Biochemist: The site on this Aneurinibacillus phosphoesterase is mostly loops, with greasy side chains mixed among histidines, charges and exposed backbone. How does a 70-residue minibinder cover the first without stranding the polar groups?

Target: MKVIVVSDTHGSVEHLPGILERHSHAAAFHCGDFCYPREQAPEFTYVRGNCDSDMDAPEEKVTELGALRIFQTHGHTYGVKQSAMRLRYRAMEEQANLVLFGHTHEITAIQEDGILYVNPGSLLLPRSYFLPTYALLTIEERGGGVQVEVSFRSPEGKKQPKLERTFILPSAVRN

Starting binder: QTPVEIAKEMISELAELSKKYGLTDAQKKKFIRDFVKKNGKPAPKAMAKAREGLNEDENEAWNFIIDVQY

Structural biologist: The binder offers two helices, one bearing P44, K45, A48 and R51, the other N59, W62, N63, I66 and D67, with Y70 just beyond. Structures and outcomes alike are computed, not measured, with each effect coming from a comparison of predicted interfaces.

Biochemist: What does the first trial, D67→V in the binder, do?

Structural biologist: Predicted binding is essentially unchanged, so the start remains the running best. Valine keeps the backbone hydrogen bond to target K81 and replaces the salt bridge to target R127 with packing. That charge pair appears dispensable here.

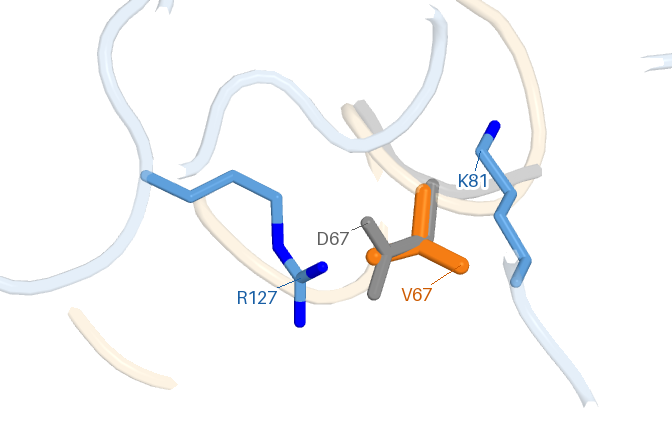
D67→V beside target K81 and R127, with the old side chain gray, the new one orange and target residues blue. Dashes in these pictures mark polar contacts in a single prediction; the text counts only contacts that most of the models share.

Biochemist: And P44→T + R51→G?

Structural biologist: The pair comes out far behind in the prediction, with no reliable placement. P44 originally rests on target H10, while R51 hydrogen-bonds to the backbone of target P126 and R127. Either replacement could be responsible.

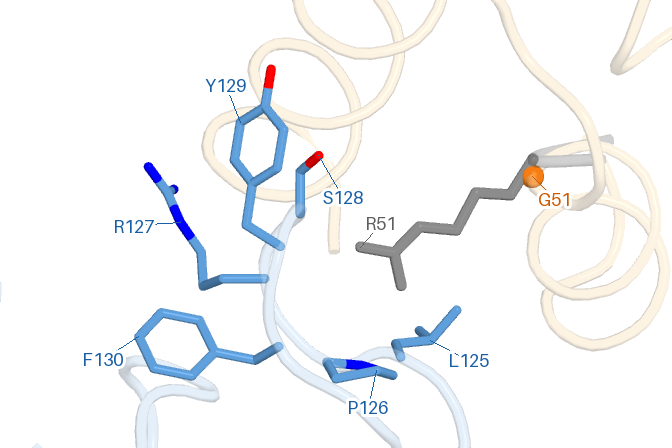
R51→G near target residues L125 through F130.

Biochemist: What about Y70→N?

Structural biologist: Predicted affinity decreases, and the pose becomes uncertain. Tyrosine lies against target H10 and L125, a surface that small, polar asparagine probably cannot cover.

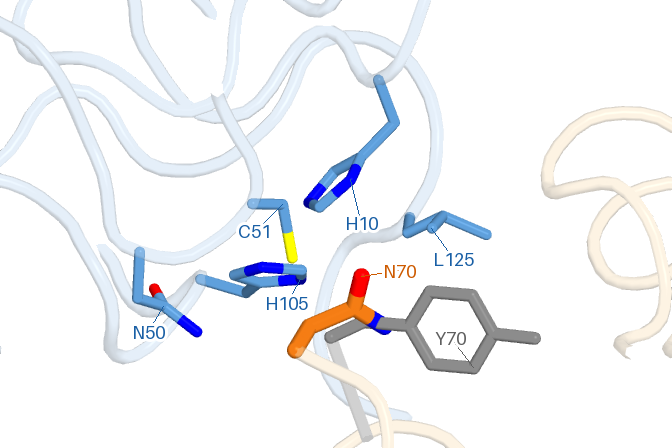
Y70→N with target H10, H105 and L125.

Biochemist: How does N59→L fare?

Structural biologist: Predicted binding is stronger, making this the running best. The backbone hydrogen bond to target S128 gives way to leucine packing on target Y129. That nonpolar contact may outweigh both the lost bond and binder R51's looser hold on the loop.

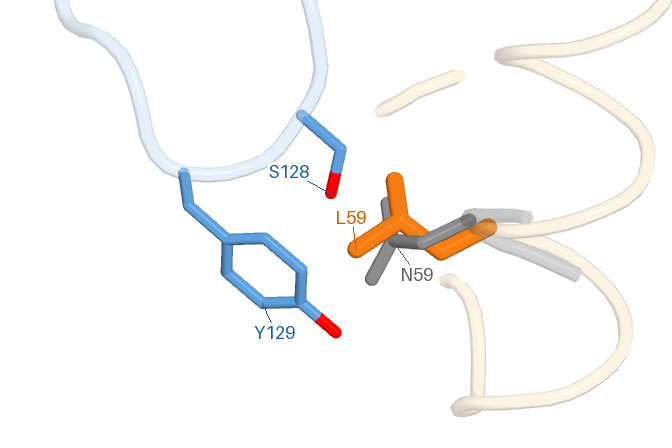
N59→L beside target S128 and Y129.

Biochemist: Then A48→V + W62→F?

Structural biologist: Together they come out behind in the prediction. Valine adds target L125 to alanine's contact with L124, but phenylalanine only grazes target L125 and P126, where tryptophan packs. The smaller ring may cover too little, though the effects cannot be separated.

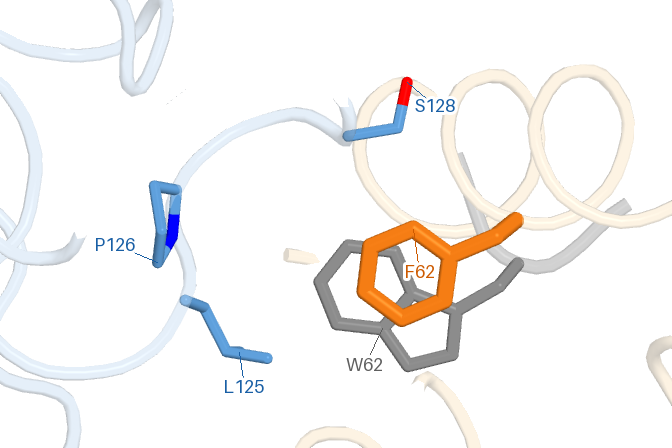
W62→F with target L125, P126 and S128.

Biochemist: What happens with P44→F alone?

Structural biologist: Predicted affinity decreases sharply, and no dependable pose emerges. Proline's compact ring may fit against target H10 where a bulky aromatic cannot.

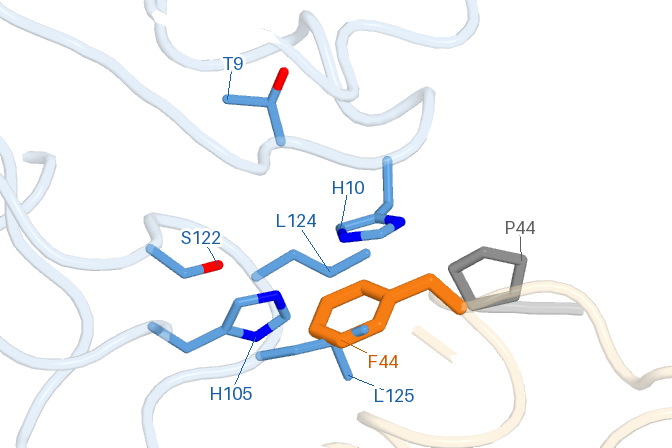
P44→F laid onto the earlier design's pose, near target H10, L124 and L125.

Biochemist: And A48→L?

Structural biologist: Predicted binding is much weaker. Leucine touches target L124 just as alanine does, while binder L59 loses target Y129. The contacts hardly explain so large a drop, but extra bulk may disturb how the helix sits.

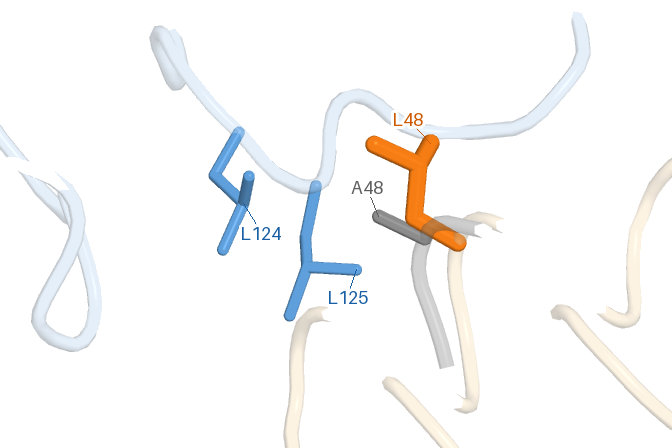
A48→L facing target L124 and L125.

Biochemist: What does R51→W give?

Structural biologist: Predicted affinity increases, and it joins L59 in the running best. Arginine's hydrogen bond to the target P126 backbone is exchanged for packing on target F130. Binder W62 also reaches F130 and I66 gains target R127, although L59 leaves Y129. An aromatic cluster around F130 plausibly explains the gain.

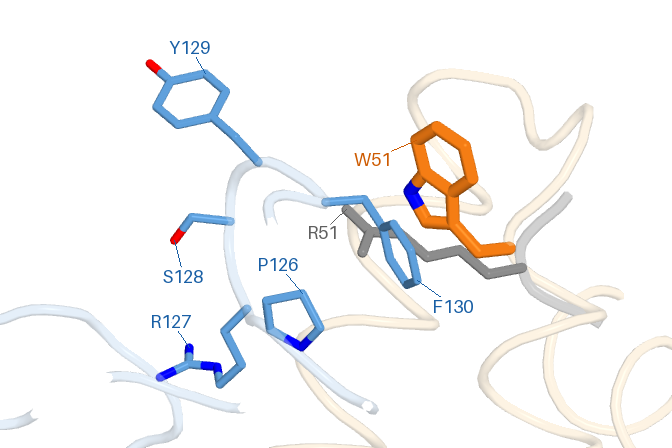
R51→W alongside target residues P126 through F130.

Biochemist: How about N63→H?

Structural biologist: It falls far behind in the prediction. Asparagine hydrogen-bonds to the target S128 backbone, whereas histidine bonds to the R127 backbone and packs on that residue. Binder W62 loses target P126, and I66 loses target H105 and R127, suggesting that the ring displaces its neighbours.

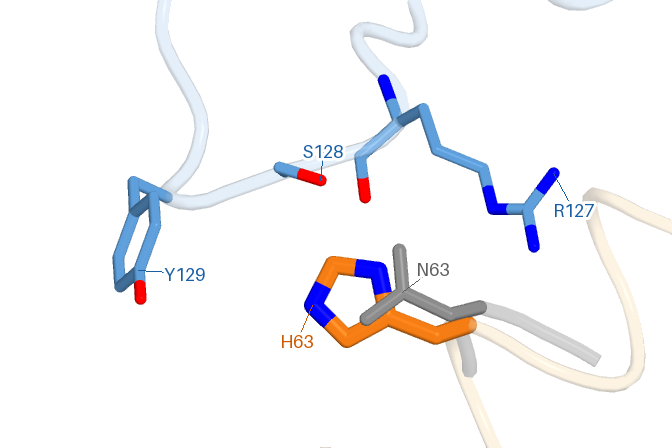
N63→H with target R127, S128 and Y129.

Biochemist: And A48→M?

Structural biologist: Predicted affinity decreases steeply, even though methionine keeps target L124 and adds F130. As with leucine, I infer that a long side chain suits this position poorly, whatever extra it touches.

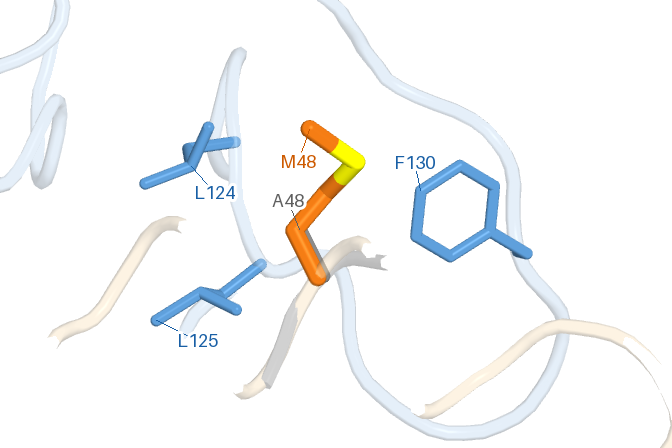
A48→M near target L124, L125 and F130.

Biochemist: What follows from P44→V + Y70→W?

Structural biologist: Predicted binding is far weaker, without a trustworthy pose. Both original residues rest on target H10, and Y70 also covers target L125 and makes backbone hydrogen bonds to H10 and H105. Neither replacement can be singled out.

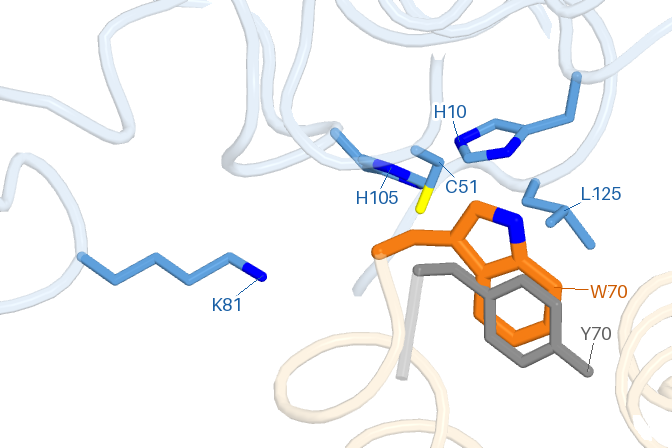
Y70→W laid onto the earlier design's pose, near target H10, H105 and L125.

Biochemist: And P44→I + D67→E?

Structural biologist: This also comes out far behind in the prediction, its placement unresolved. In the running best, P44 meets target H10 and D67 forms salt bridges with target K81 and R127. Glutamate preserves the charge, so the earlier proline replacements make me suspect position 44, without proof.

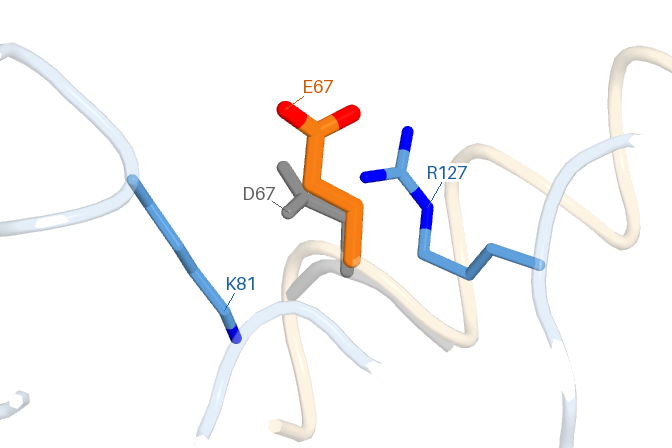
D67→E laid onto the earlier design's pose, with target K81 and R127.

Biochemist: What about I66→L?

Structural biologist: Predicted affinity decreases. Isoleucine spans target H105, L125 and R127, but leucine retains only L125, and binder W62 slips off target L125 and P126. These residues are isomers, so the position of the branch probably matters.

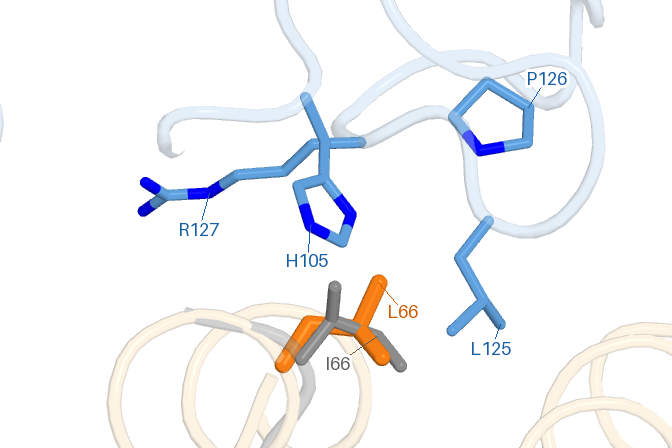
I66→L among target H105, L125, P126 and R127.

Biochemist: How does N63→Y + D67→E compare?

Structural biologist: Predicted binding is much weaker. Tyrosine abandons the target S128 backbone, packing on R127 and hydrogen-bonding to the F130 backbone. Glutamate keeps the salt bridge to target R127 but not K81, and binder I66 loses R127. Crowding by a ring at 63 would echo the histidine trial, but glutamate may contribute.

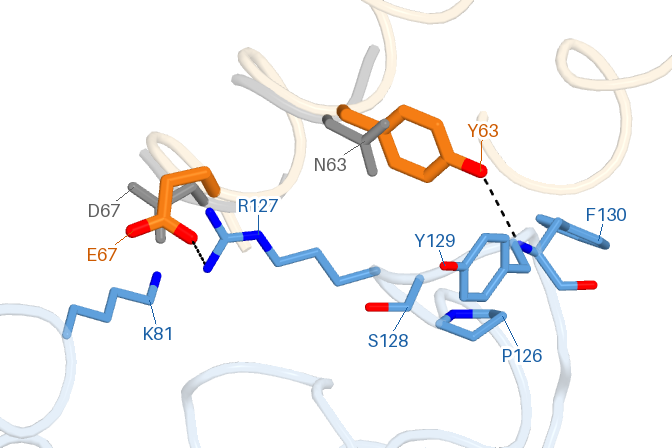
N63→Y + D67→E with target K81, R127, S128 and F130.

Biochemist: And P44→L?

Structural biologist: Predicted affinity decreases greatly, and the binder again has no convincing pose. Hydrophobicity alone seems unable to replace proline against target H10. Its shape or backbone rigidity may be what counts.

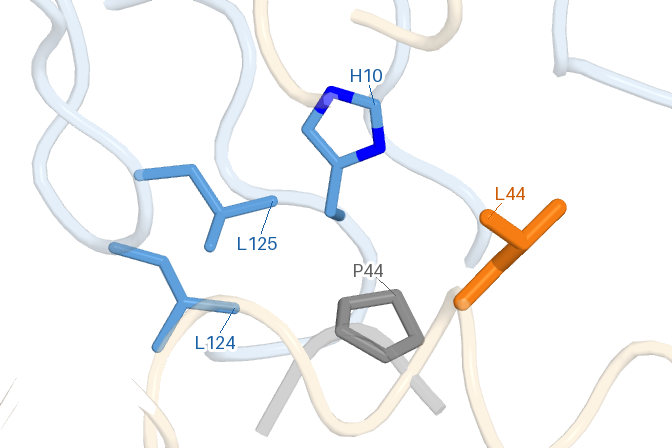
P44→L laid onto the earlier design's pose, near target H10, L124 and L125.

Biochemist: What does W51→V + N63→S do?

Structural biologist: The pair comes out ahead in the prediction and becomes the running best. Valine has no lasting target contact, but binder L59 now packs on target F130, tryptophan's former partner. Serine trades the bond to the target S128 backbone for hydrogen bonds with R127, including one from its own backbone. Smaller side chains may let the loop settle closer, though neither replacement earns the credit alone.

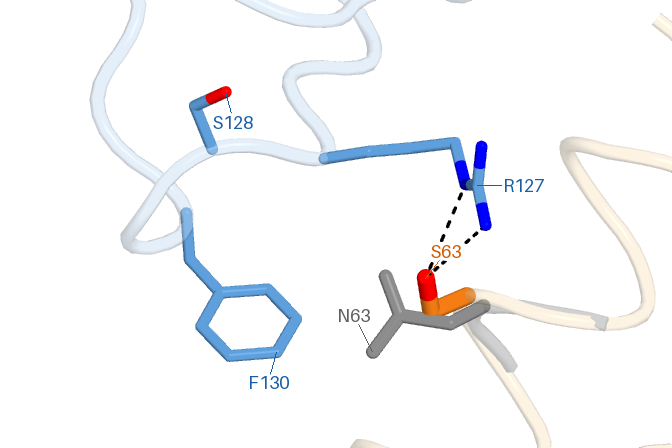
N63→S beside target R127, S128 and F130.

Biochemist: And K45→R?

Structural biologist: Predicted affinity is about the same, so lysine stays. Arginine keeps target S12, loses L124 and gains a salt bridge to target E14, changes that may roughly cancel.

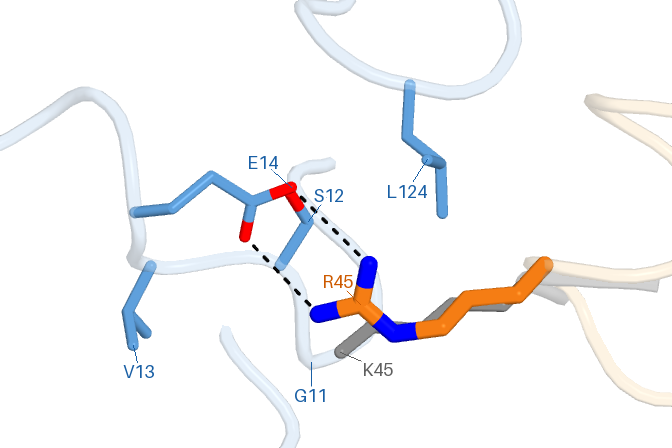
K45→R with target S12, E14 and L124.

Biochemist: Which design is best overall?

Structural biologist: The one carrying R51→V + N59→L + N63→S relative to the start. Its predicted binding is far stronger than the starting design's, and its interface is modelled with confidence.

Final binder: QTPVEIAKEMISELAELSKKYGLTDAQKKKFIRDFVKKNGKPAPKAMAKAVEGLNEDELEAWSFIIDVQY

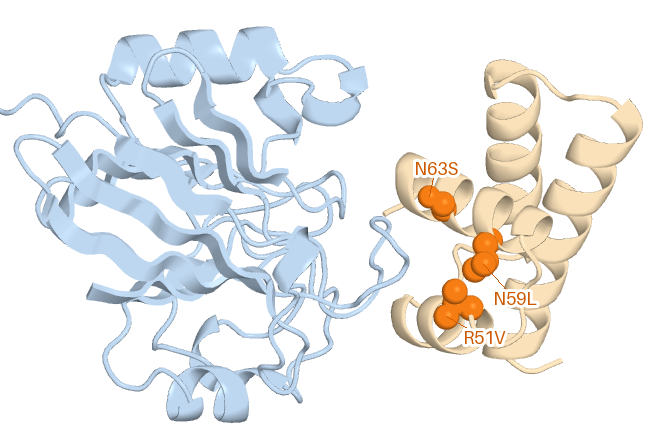
The final complex, with the target pale blue, the binder pale orange and side chains that differ from the start as orange spheres.

Biochemist: So what does this target want from a binder?

Structural biologist: The predictions favor closely fitted nonpolar coverage of the target loop from L124 to F130. Binder W62 supplies a broad ring over L125, P126 and F130, branched I66 spans H105, L125 and R127, and L59 adds hydrophobic contact with F130. Aromatic Y70 also covers L125. On the other helix, they favor proline at 44 against target H10, little alanine at 48 against L124, and lysine or arginine at 45 beside S12.

Position 63 suits a small hydrogen-bonding residue, with serine favored alongside valine at 51, which need not touch the target itself. D67 pairs with target R127, though its charge looks optional in the starting design. The predictions argue against replacing P44, lengthening A48, putting a ring at 63, moving the branch at 66 or making 70 small and polar. An added contact or salt bridge is no guarantee of stronger predicted binding.